# Fitting a nanobody to the helical surface of an AAA domain-containing protein

A surface that mixes charged and oily side chains poses a chemical problem for any binder. Covering a leucine frees it from water, which is usually favorable, but covering a neighboring arginine or aspartate carries a cost unless the binder supplies polar partners. The site considered here, on an AAA domain-containing protein from Actinomycetes, presented this mixture, mostly along helices.

Target sequence: MTSRPSTADLRRRLAHVRWIAGGAGAGKSTVTRALAERHDVLVYDGDRAELGYVHRCDPQRQPYLWALLRTPREDRWASRTAEEIFHAMPSLHGETFGFVLDDLLALPADRPVLVDDFRTLPREVAPLLTRPEHAVFLLPAPDFRARALGARFADPARARANWGGGDHGVALARRLARDRLWDEEVRRQAGGLGLPVVPVDGSRSVADLAADLAAMFRLDQIT

Starting nanobody sequence: QVQLQESGGGLVQPGGSLRLSCAASGFTFSDYAMYWVRQAPEKGLEWVSTIIDSNGLIYYKDSVKGRFTVSRDNAKNTLYLQMNSLKPEDAAQYYCARLTGFTSGEHYRGQGTQVTVSS

Backbone model:
């Protein structure tokens, strides 16, 4: 294929897709799993798909991703401010959304696909939506995120796999600060585009949130 | 413990076909993305193909697209690489690997299987 499908073509071909994005540590994977247990859907797991980016990256088309992949894990957070790290995010510059689109176009279209991917920005998804409620942006309260990520990386093996050999406390603090900048940008874009934002602070059960998303996505009406 | 064992290599003429297999044990095979790499004599490792999961997220190096097909059978804990229209430049030691991240996941490679394409 020598040309990208039009926005109108993508909107038609991806009409069965429902997007669960927003911030890291907002419980997206938990709620997505709950939806998949109750509804006949496919799950596009953004964190698993990211594993393939190393083989798909082109230095001219994805310069920020290329630079990130060449940076040792222990240096990714230690040598720059949270603002510098935020402005260097590949997803902020739209570098990885094309991978997501190509993947979705290759997946079966005979039932809904739930995209679980914080990397998806409101401005990239909005032109593809037949209805605004087909995308939701989950944004965690700062304490909720800090507890979730702190717990995740309390396991030394997981911390080393993610942070490398550097100072994990500094890395986590920088990650939390960067993630807040990301959440602010997602909130700003979603607000300007009229797309749903759902705050997450742990006060709602997963079952209740999943039920609300199932209704919002009209999962039971896709037959 | 994690074990991967490649098989199915051999000598084939240009234009021929081979099917490589990779038997996995010591881990929950269906939970992991898998990939194939190859190494020709006196060259570095070259990525060939990746299969992320059973839902069909599959990627190929451009030079093998349309000729090679990666697949997996999670019930048999086996990864496959069907290689058609083989060329002399495909001759290499082929390894399967468990994908564990952006970098340094390849310490879970097997011993490899040799593919030779004679002209």

Every structure and binding outcome described here came from computational prediction, and none was measured. Residues are numbered sequentially along each chain, without an antibody numbering scheme.

In the starting model, all three binding loops (CDR1, CDR2 and CDR3) reached the target. Binder Y35, T50 and framework residue W47 gathered around target H55, while binder D31 and I52 made backbone hydrogen bonds to target R48. Binder L57 and Y59 met target D103, and binder L99 and F102 lay against target L51 and L69, respectively. Each mutant was built from the running best, initially this design, and ranked against it.

## I52Q

The I52Q mutant was predicted to engage the target less strongly than the running best did. In CDR2, I52 had rested against target R48 and hydrogen-bonded to it through the backbone. Glutamine could not be placed reliably, so its contacts were unknown. Arginine has a hydrocarbon stem beneath its charged tip, and a branched, nonpolar side chain may have suited that stem better than a flexible amide.

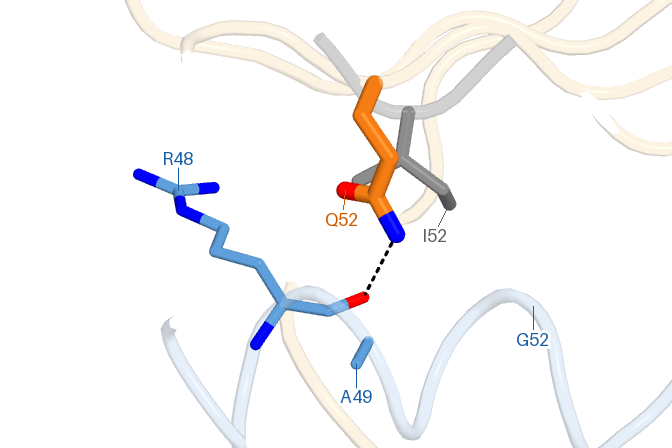
Binder I52Q is shown with the old side chain in gray, the new one in orange, and target R48, A49 and G52 in blue. Throughout, dashed lines are the polar contacts of just the one model drawn; the discussion ignores those that don't recur across predictions.

## Y59R

Y59R was expected to render the binder less potent at binding than the running best. This CDR2 tyrosine had lain against target R56 and D103 and hydrogen-bonded to both. The mutant gave no trustworthy arrangement. Although arginine can pair with aspartate, here it may have brought a positive charge too close to target R56 while giving up the ring's flat packing surface.

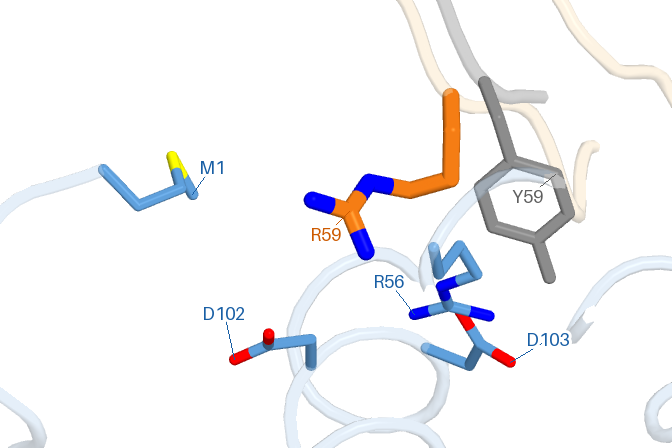
Binder Y59R is shown with target M1, R56, D102 and D103.

## D53K/L99Y

What D53K/L99Y did to predicted binding, relative to the running best, was reduce it. Binder D53 in CDR2 had only grazed target R48, whereas L99 in CDR3 had made nonpolar contact with target L51. Neither replacement could be located with confidence. Reversing a charge near an arginine could have been unfavorable, as could putting a larger, more polar ring against a leucine, but the effects could not be separated.

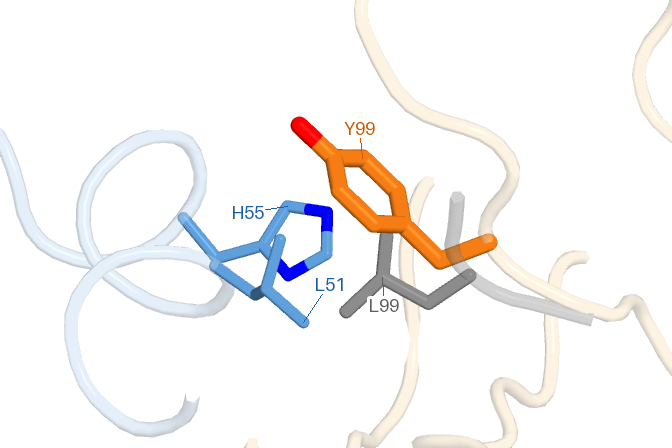
Binder L99Y, with the mutant laid onto the earlier design's pose, is shown beside target L51 and H55.

## I52W/L57T

Introducing I52W/L57T decreased the binder's computed affinity relative to the running best. Besides the contact between binder I52 and target R48, this pair put at risk the packing of CDR2 residue L57 against target Y44, on a strand, and target D103 and L107. The new geometry was uncertain. Tryptophan may have been too bulky, or threonine too short and polar, and either could account for the result.

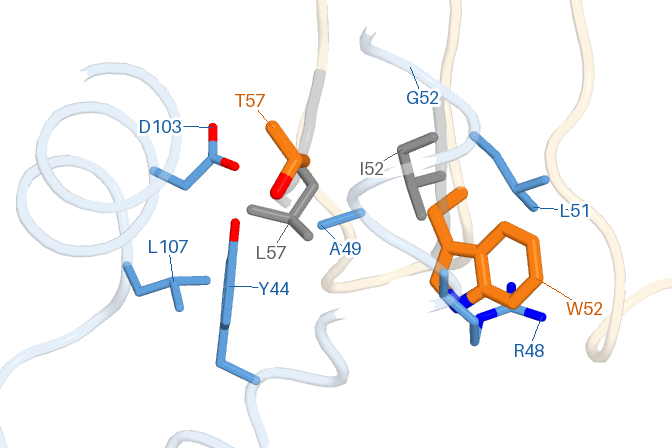
Binder I52W/L57T, overlaid on the earlier design's pose, is shown with target Y44, R48, A49, L51, G52, D103 and L107.

## I52E/Y59I

In the prediction, the I52E/Y59I mutant seemed to bind less strongly than the running best. A glutamate near target R48 might look like a ready salt bridge, but no dependable placement emerged to support one. Isoleucine at binder position 59 also lacked the hydroxyl with which tyrosine could hydrogen-bond to target R56 and D103. Both positions had already fared worse when mutated singly, so either may have contributed.

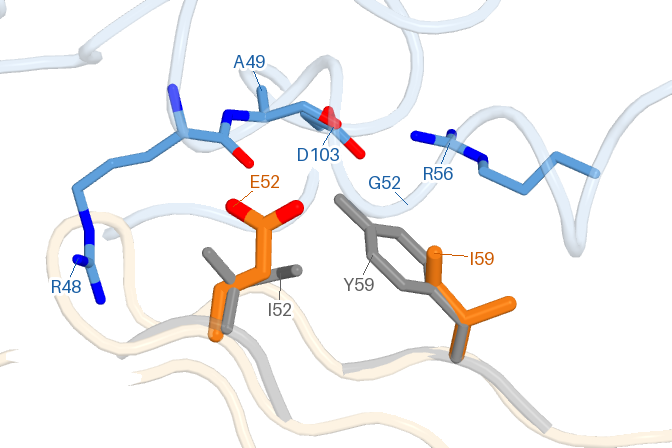
Binder I52E/Y59I, superimposed on the earlier design's pose, is shown with target R48, A49, G52, R56 and D103.

## N55I/L99Q

For N55I/L99Q, predicted affinity worsened against the running best. Binder N55 in CDR2 had made only glancing contact with target V43 and L107, and the model left both new side chains unsettled. Putting a polar amide where binder L99 had met target L51 was a plausible cost, though the isoleucine was never tested alone.

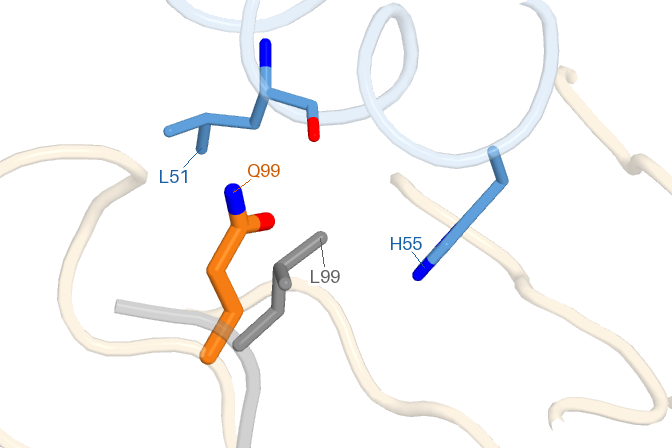
Binder L99Q, with the mutant laid onto the earlier design's pose, is shown near target L51 and H55.

## L99F

The L99F mutant engaged the target less strongly than the running best did, according to the calculation. This mutation isolated binder position 99 and kept it hydrophobic, yet the leucine's contact with target L51 gave way to an uncertain placement. Oiliness alone was apparently insufficient, and a rigid ring may have fitted this stretch of helix less well than a smaller, branched chain.

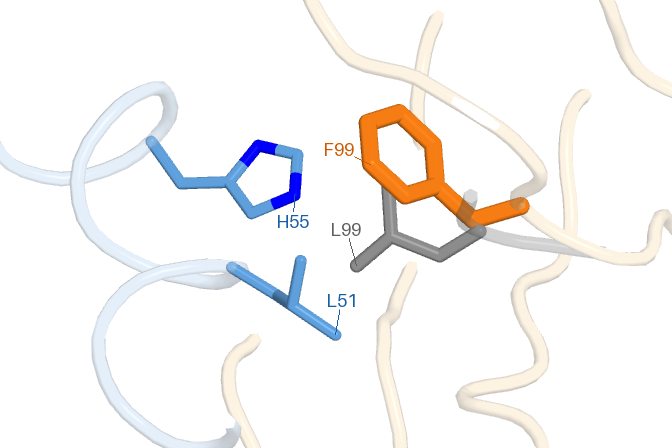
Binder L99F is shown with target L51 and H55.

## T103M

T103M was predicted to leave the binder less potent at binding than the running best. Binder T103 in CDR3 had only brushed target R73, and methionine had no well-defined position, so the contacts did not explain the loss. The starting design remained the running best.

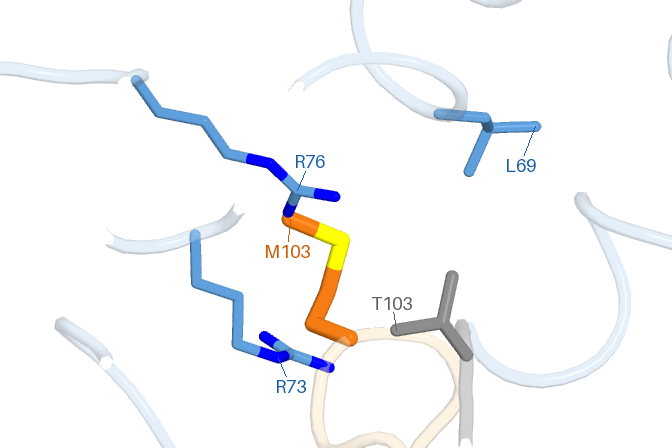
Binder T103M, overlaid on the earlier design's pose, is shown with target L69, R73 and R76.

## D31E

What D31E did to modelled binding, relative to the running best, was improve it. This CDR1 residue made a backbone hydrogen bond to target R48 both before and after the mutation. Glutamate kept the negative charge and added a methylene group, but the unchanged contact offered no reason for the gain. D31E was carried forward.

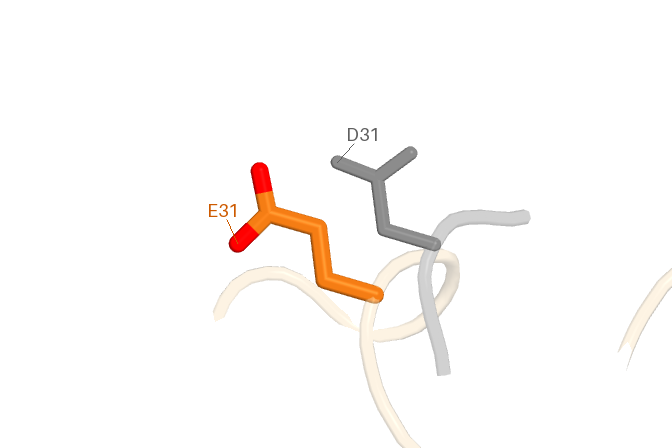
Binder D31E is shown alone, with no target residue close enough to be drawn.

## F102L

Introducing F102L into the running best increased its predicted affinity. The CDR3 phenylalanine had lain against target E50, Y53, L65, L68 and L69. Leucine kept the contacts with E50 and L69 and added a backbone hydrogen bond to target R76.

Other binder residues gained contacts too. T103 hydrogen-bonded to the backbone of target L69, binder S104 formed a backbone-to-backbone hydrogen bond with that same residue, and binder Y59 settled against target G52. The smaller side chain may have let CDR3 sit closer to the helices, which illustrates why a residue's own contacts are an incomplete guide to its value. F102L joined D31E in the running best.

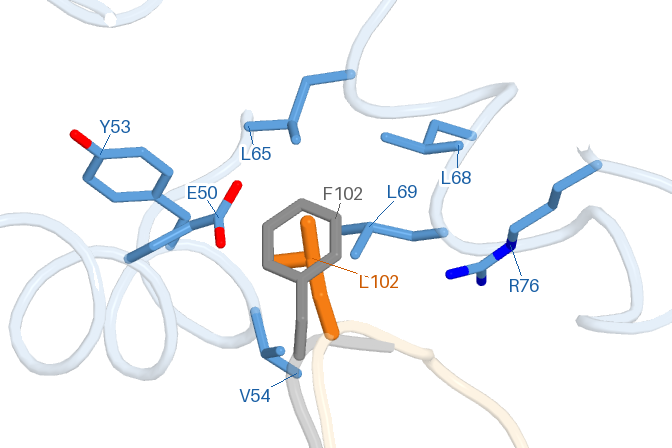
Binder F102L is shown with target E50, Y53, V54, L65, L68, L69 and R76.

## T103F

It seemed from the prediction that the T103F mutant bound far less strongly than the running best. Binder T103 had by now acquired its hydrogen bond to the backbone of target L69, whereas phenylalanine could not be positioned reliably. A large ring without a hydroxyl may have both removed that bond and crowded the loop. Together with T103M, this suggested a preference for a small, polar side chain.

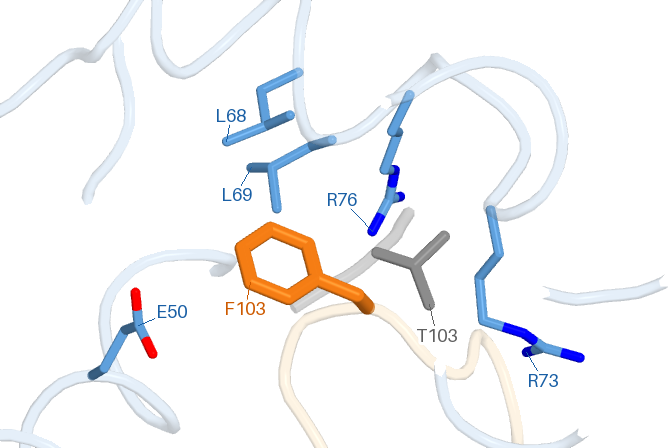
Binder T103F is shown with target E50, L68, L69, R73 and R76.

## E31D/S104Y

For E31D/S104Y, computed affinity improved over the running best. Binder position 31 returned to aspartate and kept its backbone hydrogen bond to target R48. In CDR3, Y104 preserved the serine's backbone-to-backbone bond with target L69 and its packing against target L69 and R70. The serine's additional hydrogen bond to the L69 backbone disappeared, as did the bond between binder T50 and target H55.

A tyrosine ring can cover more of a leucine and an arginine than serine can, which might have outweighed those losses. However, neither mutation was tested alone in this background, so neither could take the credit. Both were carried forward.

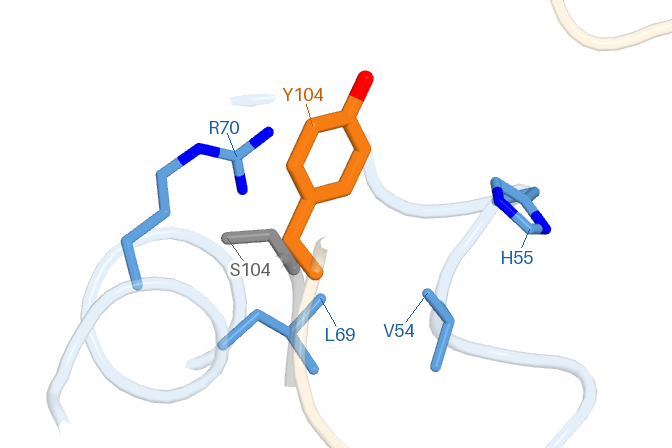
Binder S104Y is shown with target V54, H55, L69 and R70.

## A33M

The A33M mutant was predicted to engage the target far less strongly than the running best did. Binder A33 in CDR1 had sat just within reach of target R48 and L51, and the methionine's placement was unreliable. Light contact need not mean spare room: alanine may have occupied a gap too narrow for a longer side chain.

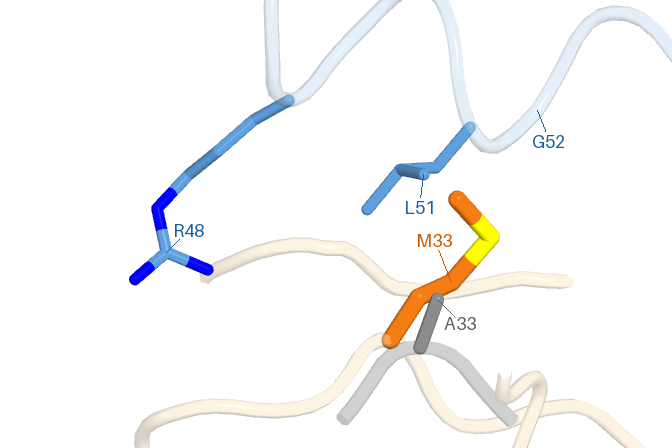
Binder A33M is shown with target R48, L51 and G52.

## A33Y/Y59Q

A33Y/Y59Q was expected to render the binder far less potent at binding than the running best. The pair enlarged the alanine near target R48 and L51 and removed a tyrosine that had contacted target G52, R56 and D103, hydrogen-bonding to the latter two. No credible geometry emerged for either replacement. Crowding at binder position 33 and loss of the ring at 59 both agreed with earlier mutants, but their shares were unknown.

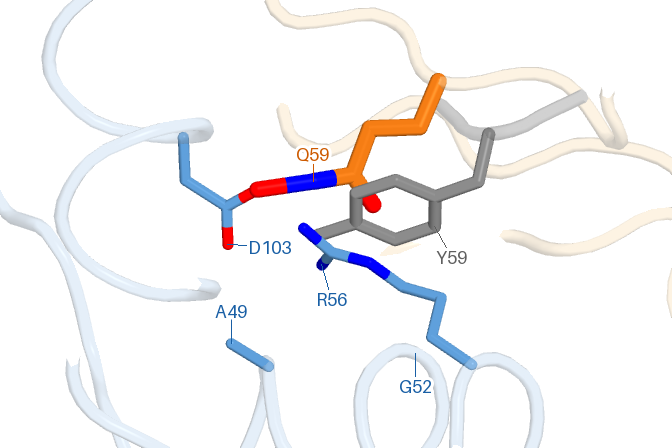
Binder Y59Q is shown with target A49, G52, R56 and D103.

## The overall best design

The E31D/S104Y mutant ranked highest in the series, with predicted binding far better than that of the start. Because position 31 had reverted, it differed from the starting nanobody only by F102L/S104Y. Its interface was modelled with moderate confidence.

Final sequence: QVQLQESGGGLVQPGGSLRLSCAASGFTFSDYAMYWVRQAPEKGLEWVSTIIDSNGLIYYKDSVKGRFTVSRDNAKNTLYLQMNSLKPEDAAQYYCARLTGLTYGEHYRGQGTQVTVSS

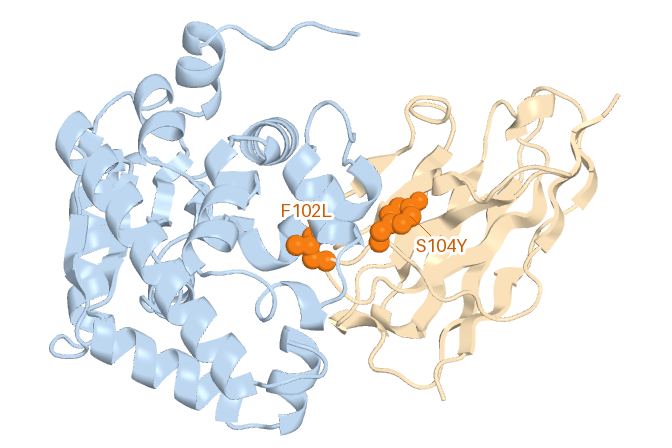
The whole final complex is shown with the target in pale blue, the binder in pale orange and the F102L/S104Y side chains as orange spheres.

## What this target wants from a binder

The predictions favored aliphatic side chains at the binder's main packing positions: I52 against target R48 and L51, L57 against target Y44, A49 and D103, and L99 against target L51 and V54. They favored tyrosine at binder position 59, where it could both pack and hydrogen-bond with target R56 and D103. Binder Y35 and W47 supplied aromatic contacts to target H55, though neither was varied. Either acidic residue at binder position 31 preserved the backbone bond to target R48.

In CDR3, the preferred combination was leucine at 102, a small polar threonine at 103 and, with less direct support, tyrosine at 104. In the final model, this segment lay against target E50, L69 and R70 and hydrogen-bonded to target R76 and the L69 backbone.

The predictions argued most strongly against bulk at binder positions 33 and 103, however sparse their contacts first looked. They also disfavored phenylalanine in place of leucine at 99 or 102, glutamine at 52 and arginine at 59.